# Designing a minibinder against Pneumocystis RecQ-mediated genome instability protein 1

This site on RecQ-mediated genome instability protein 1 from Pneumocystis posed a problem of mixed chemistry. Hydrophobic side chains lay among loops bearing lysine, arginine, histidine and exposed backbone, so a binder had to cover greasy surface without stranding polar groups. Binding was never measured, and every structure and outcome here was computed.

Target sequence: MNLRAEKVLKFLESKFLYVHLNWVEETLHQIDVSLNDKQLEQQIIQYLLNSDIKKSLTFQSCLPADIFDKHNQVLPGPYCLQIIHVQDIGISIFNQLEYLEQFDESGTIKSYNVIWNNLSDIDDDEILDTDKPASKKFCKLLLEDSSGLCVWAIEHKPIKHIHIGINLGTKILLKNILVLRGVLILNPSNITFLGGQIFELNKNYFPSGLKNQLKSALYNMNI

Starting binder: SDEKEQVKILLELLEQIVEAVEDEEIAKEARELGERVKDNIKNVKDKEIKEEGLKEVEKILDKL

Modelled complex:
């Protein structure tokens, strides 16, 4: 193990990120050798946050293997997890679809939507009537650790980073997390957002893939 | 309806959590979840779905 790899391992470990040595060595080959230590740390963090943690992290920050047997317990952590699915159960599917219509295929807000949102004349009774201004998002997440263990979590109190359209593969750190019947109960004090994504999961996801998921769910309701 | 399904999902979630509670400190968390579920149900437009949903929340919380 060379001196750069050892420095990187110690730096990441200070942040509760326990990486495979071979992952570090492979990643360092992609990074400019002339970078100073601070620049190296910034680059290595970005590579890690954009990785699939099943390939990059050891099992040291994994959930307990018996998490589904846990009930009425506070688990100290820390746990490093990635978000692989988000469902808003606090907003109707119809209103989520209306929200998604403001984005183009690349996920950028359409420039004419500012004008559309200010029009009060034609379709606006259905749009203006309720659900945009006071949307009460209430998300359910599927979280994955580096072993591939998946667990459901609920947004018990509002957490501003969590919404439909968050990048899939976003890395989080959980501490002092309450478990009830194998479900994690998330409060803002228990979660640190590290960022990142898994590119393959987000390809064609927002907004088109998500729209298709919601349309399919709406069609399958016998309405 | 879309709103009926939304309320059903919220009530099922709340009931699962309330039934898991075994001590008073965790019961406080479940009551707070119940208030958040009520806030979501209050935004439902259909008056019958809203009123029935709010009544069901109170029945679930009474199990605490």
């Amino acid at each position: 193990m060379n001196l750069r790899a050892e420095k990187v391992l110690k730096f990441l470990e200070s942040k509760f990120l326990y990486v495979h040595l071979n992952w570090v060595e492979e990643t360092l080959h992609q990074i400019d050798v002339s970078l100073n230590d601070k620049q190296l740390e910034q680059q290595i963090i970005q590579y890690l946050l954009n990785s699939d943690i099943k390939k990059s992290l050891t099992f040291q920050s994994c959930l307990p293997a018996d998490i589904f047997d846990k009930h009425n317990q506070v688990l100290p952590g820390p746990y490093c997890l990635q978000i692989i699915h988000v469902q808003d159960i606090g907003i109707s599917i119809f209103n989520q679809l209306e929200y998604l219509e403001q984005f183009d295929e690349s996920g950028t807000i359409k420039s004419y939507n500012v004008i559309w949102n200010n029009l009060s004349d034609i379709d606006d009774d259905e749009i203006l009537d309720t659900d945009k201004p006071a949307s009460k998002k209430f998300c359910k997440l599927l979280l994955e650790d580096s072993s591939g263990l998946c667990v459901w979590a609920i947004e018990h109190k509002p957490i501003k980073h969590i919404h439909i359209g968050i990048n899939l593969g976003t890395k989080i750190l959980l501490k002092n997390i309450l478990v009830l019947r194998g479900v994690l109960i998330l409060n803002p004090s228990n979660i640190t957002f590290l960022g990142g994504q898994i590119f393959e999961l987000n390809k064609n996801y927002f907004p088109s893939g998500l729209k298709n998921q919601l349309k399919s769910a709406l069609y399958n309701m016998n309405i | 309806s879309d709103e009926k399904e939304q309320v059903k999902i919220l009530l099922e979630l709340l009931e699962q959590i309330v039934e898991a509670v075994e001590d008073e400190e965790i019961a406080k968390e479940a009551r707070e979840l119940g208030e958040r579920v009520k806030d979501n149900i209050k935004n439902v437009k259909d008056k019958e779905i809203k009123e029935e949903g709010l009544k069901e929340v109170e029945k679930i919380l009474d199990k605490l």

Each step edited the parent sequence, the best design up to that point. Positions 1 to 64 below refer to the binder, and all higher numbers to the target.

## Step 1: I17→G/V37→Q/N40→Y

With I17→G/V37→Q/N40→Y, the predicted association with the target seemed to deteriorate sharply. In the binder's first helix, G17 lost isoleucine's contact with target L180. In the second, Y40 traded backbone hydrogen bonds to G90 and K136 for packing against I89 and F138, and Q37 also met F138. These new contacts belonged to a different pose.

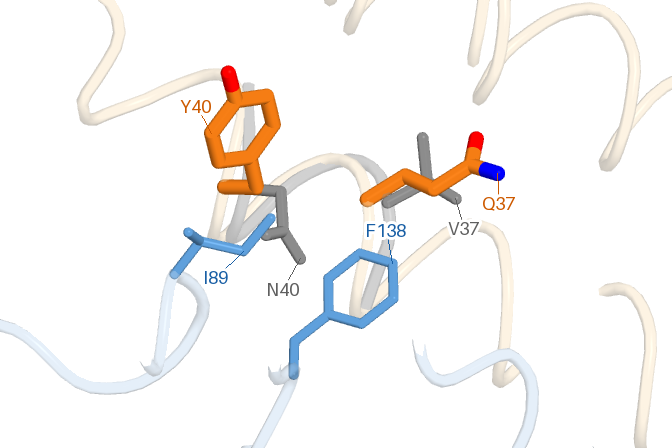
N40→Y and V37→Q near target I89 and F138, with the parent overlaid on the variant's pose; old side chains are gray, new ones orange and target residues blue. In every panel, a dashed line is a polar contact in that particular model; the text counts only contacts that most of the models share.

## Step 2: Q6→Y/E22→S/E29→Y

With Q6→Y/E22→S/E29→Y in place, the modelled binder plausibly bound far worse. Q6, E22 and E29 had hydrogen-bonded to target G90, H71 and H156, respectively. The variant could not be placed reliably, leaving its contacts unknown.

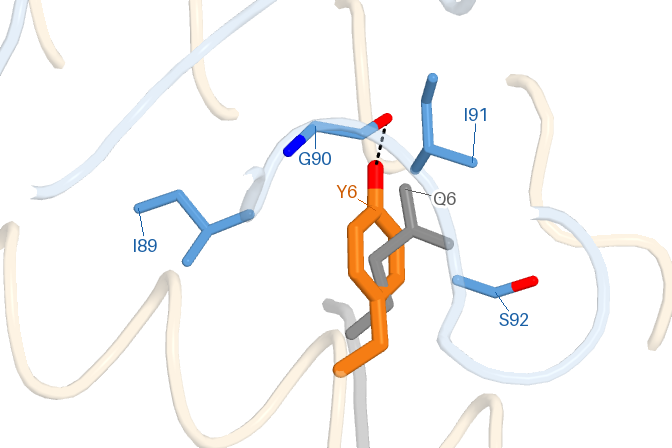
Q6→Y beside target I89, G90, I91 and S92.

## Step 3: E5→R/E22→L/R36→Y

For the E5→R/E22→L/R36→Y variant, predicted affinity declined steeply, and no dependable pose emerged. R36 had hydrogen-bonded to the backbone of target K137, E155 and H156 and formed a salt bridge with E155. Tyrosine probably could not reproduce that network, although E5 against M221 and E22 against H71 were replaced too.

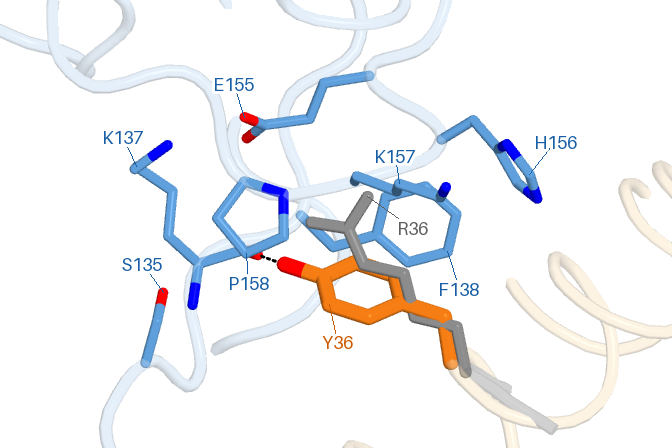
R36→Y among target K137, F138, E155, H156 and P158.

## Step 4: L10→K/E19→R/V21→Q

With L10→K/E19→R/V21→Q, the computed association seemed to deteriorate greatly, and the binder's placement became uncertain. L10 had rested on target I89 and F138, E19 had paired with R181, and V21 had only grazed N72. Burying lysine or setting arginine against arginine could each have been costly.

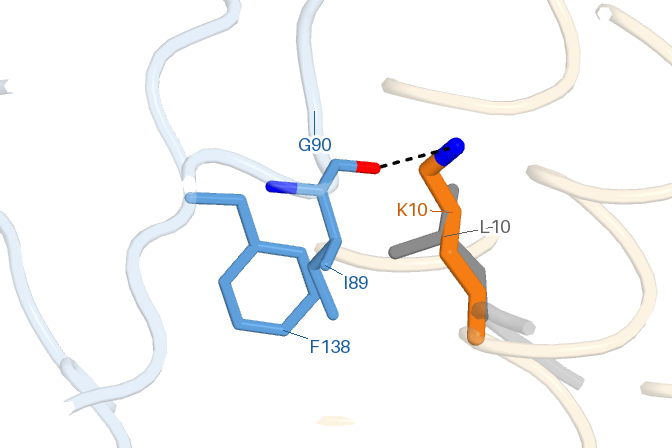
L10→K near target I89, G90 and F138.

## Step 5: L10→A/A20→G

With L10→A/A20→G in place, the binder was predicted to bind far worse. A10 scarcely reached target I89 and no longer met F138. G20 lost alanine's packing against L180 and R181, and its backbone hydrogen bond moved from H71 to N72. The E19 salt bridge also disappeared. Stripping nonpolar surface from two parts of the first helix was a likely cause.

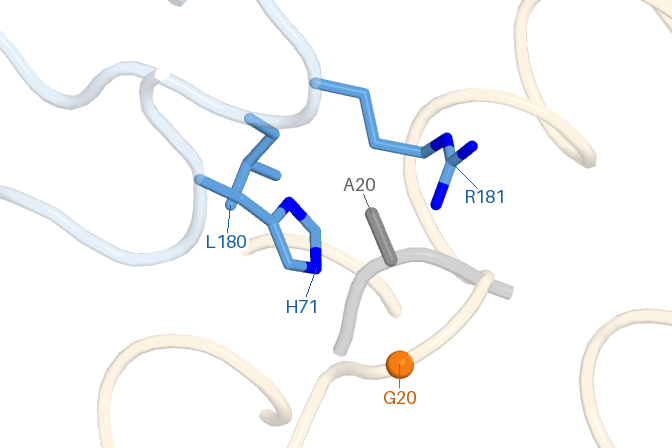
A20→G beside target H71, L180 and R181.

## Step 6: E5→N/Q16→F/N40→L

For the E5→N/Q16→F/N40→L variant, predicted affinity improved. Where Q16 had only brushed target R181, F16 lay against R181 and V183 and made a backbone hydrogen bond to R181. L40 exchanged asparagine's hydrogen bonds for packing against G90, K136 and F138, while N5 kept the M221 contact. Added hydrophobic coverage may have outweighed the loss of R36's salt bridge, though no edit was tested alone. This became the parent sequence.

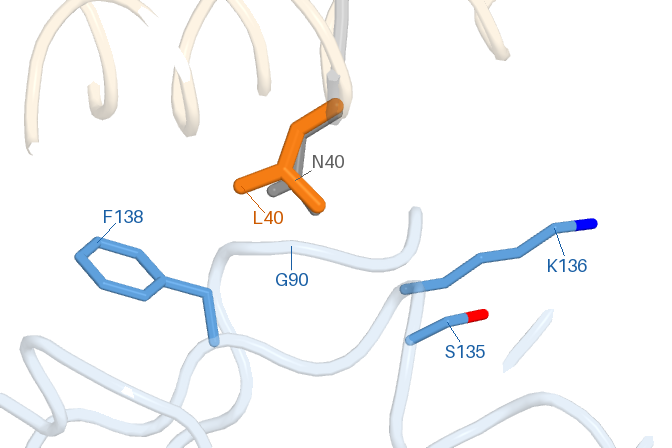
N40→L near target G90, K136 and F138.

## Step 7: Q6→R/L33→T

With Q6→R/L33→T, the modelled association seemed to deteriorate severely. R6 touched target S92 in place of the hydrogen bond to G90, and D2 lost its bonds to the I93 and F94 backbone. T33 hydrogen-bonded to H156 but gave up leucine's contact with F138. A new salt bridge from E29 to K157 apparently could not compensate.

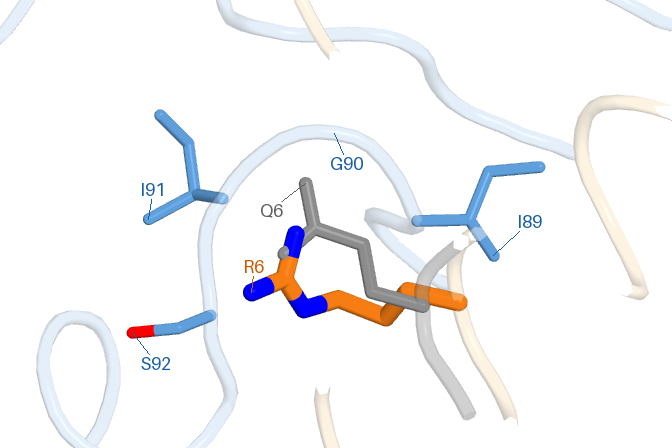
Q6→R alongside target I89 through S92.

## Step 8: N5→Y/E29→K/E32→Q

With N5→Y/E29→K/E32→Q in place, the modelled binder plausibly bound much worse. Y5 added contact with target I93, and both K29 and Q32 leaned on H156. However, K157 lost its salt bridge with E32 and its contact with R36. Making the second helix more positive near that lysine may have hurt.

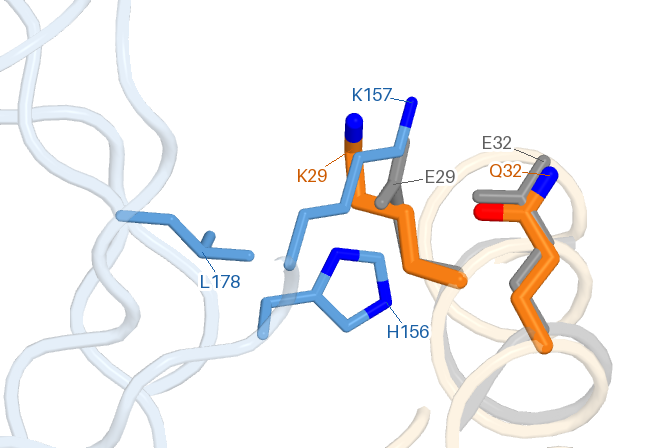
E29→K and E32→Q near target H156, K157 and L178.

## Step 9: Q6→M/A20→D

For the Q6→M/A20→D variant, computed affinity improved. M6 replaced glutamine's hydrogen bond with packing against target G90 and I91, suggesting that a flexible nonpolar chain suited this loop. D20 made a backbone hydrogen bond to N72 instead of H71 and left R181, while I17 shifted from L180 to V183. Both edits entered the parent sequence.

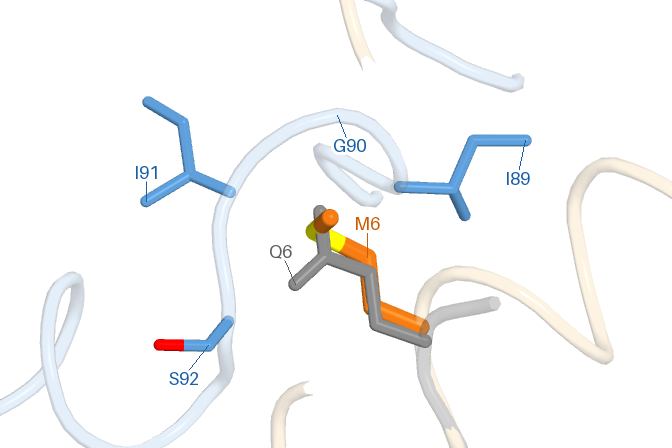
Q6→M beside target I89, G90, I91 and S92.

## Step 10: F16→I/I17→L/E32→R

With F16→I/I17→L/E32→R, the predicted association seemed to deteriorate sharply. I16 still met target R181, and L17 reached L180 as well as V183. R32, however, put a positive charge beside K157 where a salt bridge had been. Repulsion was the most visible explanation, though the loss of the aromatic ring could also have mattered.

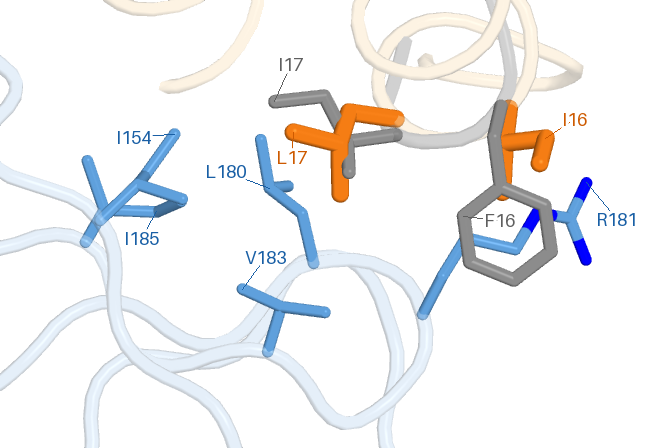
I17→L and F16→I among target I154, L180, R181 and V183.

## Step 11: I9→V/D20→L/N43→F

With I9→V/D20→L/N43→F in place, the binder was expected to bind far worse. It adopted another pose, with position 9 moving from target I89 to L180, R181 and V183. Positions 20 and 43 lost N72 and K136, respectively, and found no lasting partners. The contacts did not reveal which edit drove the move.

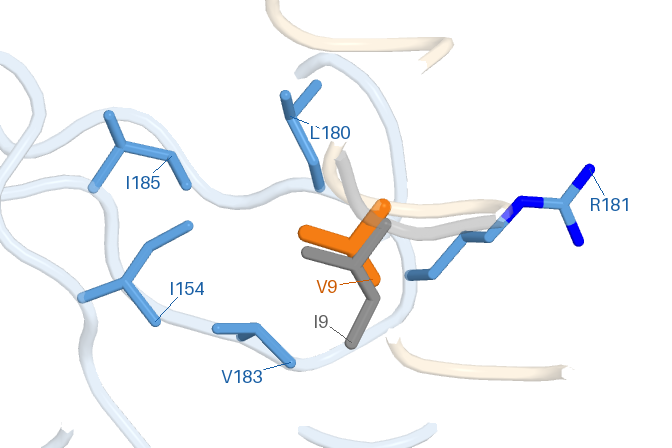
I9→V near target L180, R181 and V183, with the parent overlaid on the variant's pose.

## Step 12: L10→Y/L13→K/K45→A

For the L10→Y/L13→K/K45→A variant, predicted affinity declined steeply, with no trustworthy pose. L10 had covered target I89 and F138, and L13 had covered I154, whereas loop residue K45 had no stable partner. A bulky phenol and a charge probably fitted this hydrophobic patch poorly.

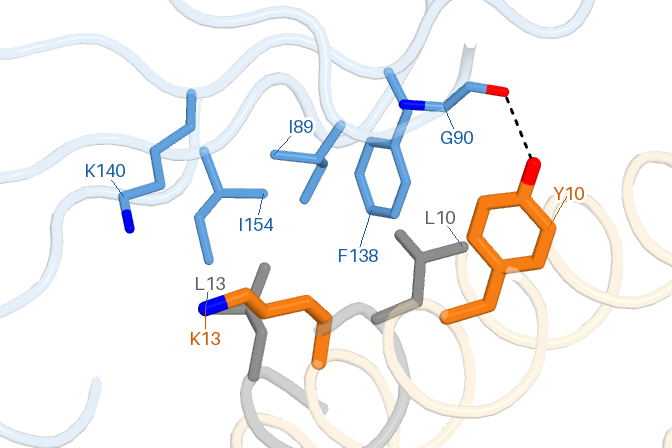
L10→Y and L13→K near target I89, F138, K140 and I154.

## Step 13: D20→E/V21→S/K45→R

With D20→E/V21→S/K45→R, the computed association seemed to deteriorate greatly. D20's backbone bond to target N72 vanished, as did V21's light contacts with H71, N72 and L180. The binder sat differently, bringing R45 against M221. Why such modest edits moved it was unclear.

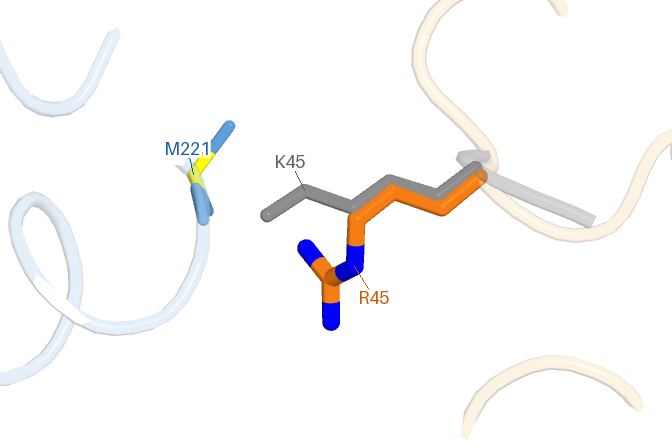
K45→R beside target M221, with the parent overlaid on the variant's pose.

## Step 14: M6→Q/D20→A/N43→G

With M6→Q/D20→A/N43→G in place, the modelled binder plausibly bound worse. Q6 recovered its hydrogen bond to target G90 at the expense of methionine's packing, and A20 returned to H71 and R181. Undoing step 9 could account for the decline, but G43 also loosened contact with K136 and may have destabilized the second helix.

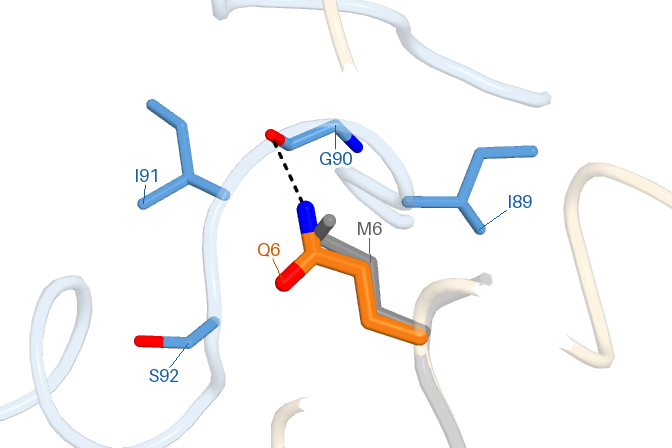
M6→Q alongside target I89 through S92.

## Step 15: L10→F/E29→L

For the L10→F/E29→L variant, predicted affinity declined sharply. F10 met target I89 and G90 but left F138, while M6 lost G90, perhaps crowded by the ring. L29 rested on H156 without glutamate's hydrogen bond or its L178 contact. The two effects could not be separated.

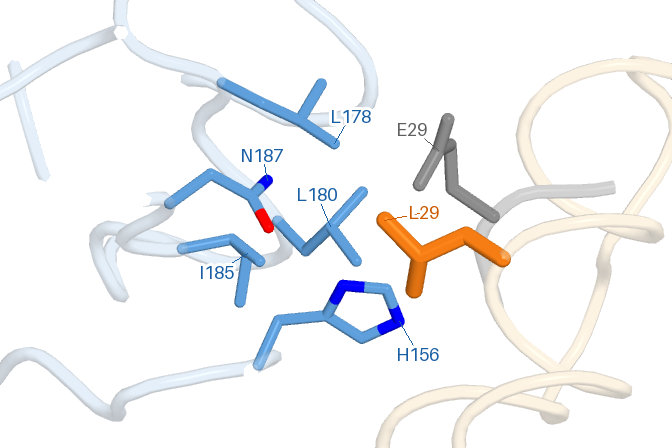
E29→L near target H156, L178 and L180.

## Step 16: I17→V/D20→A/E29→I

With I17→V/D20→A/E29→I, the predicted association seemed to improve. V17 left target V183 and only skimmed I154 and L180. A20 settled against L180, its backbone bond moving from N72 to H71, and I29 packed against H156 instead of hydrogen-bonding to it. Elsewhere, D2 gained L218, M6 gained S92 and L13 regained F138, although E32 lost its salt bridge. The edits may together have seated the first helix better, and all were kept.

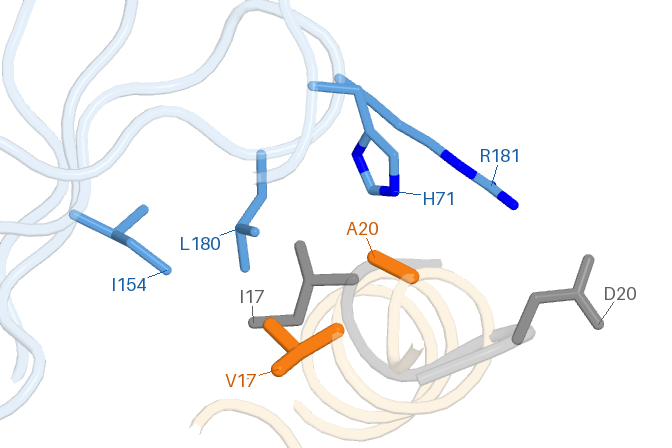
D20→A and I17→V near target H71, I154, L180 and R181, with the parent overlaid on the variant's pose.

## The resulting design

Step 16 gave the best design, predicted to bind far better than the start. Its net edits were E5→N/Q6→M/Q16→F/I17→V/E29→I/N40→L.

Final binder: SDEKNMVKILLELLEFVVEAVEDEEIAKIARELGERVKDLIKNVKDKEIKEEGLKEVEKILDKL

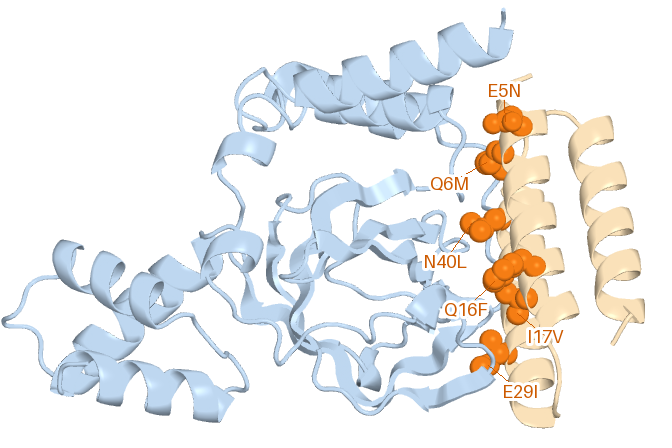
The final complex, with the target pale blue, the binder pale orange and side chains that differ from the start as orange spheres.

## What this target wanted from a binder

The predictions favored an aliphatic center, with binder I9, L10, L13 and L33 covering target I89, F138 and I154. Around it, they favored designs with further nonpolar side chains: M6 along G90 to S92, F16 over L180, R181 and V183, I29 on H156, and L40 by K136 and F138. Each arrived with other edits, so individual credit remained uncertain.

Polar anchors completed the favored interface. D2 bonded to the backbone of I93 and F94, and R36 to that of K137, E155 and H156. Acidic E19 paired with R181, small A20 fitted by H71 and L180, and E22 and D23 bonded to N72.

The predictions disfavored every variant that replaced L10, made position 13 or 33 polar, introduced glycine into a helix, or removed R36. They likewise argued against positive charge at binder positions 19, 29 and 32, near target R181 and K157.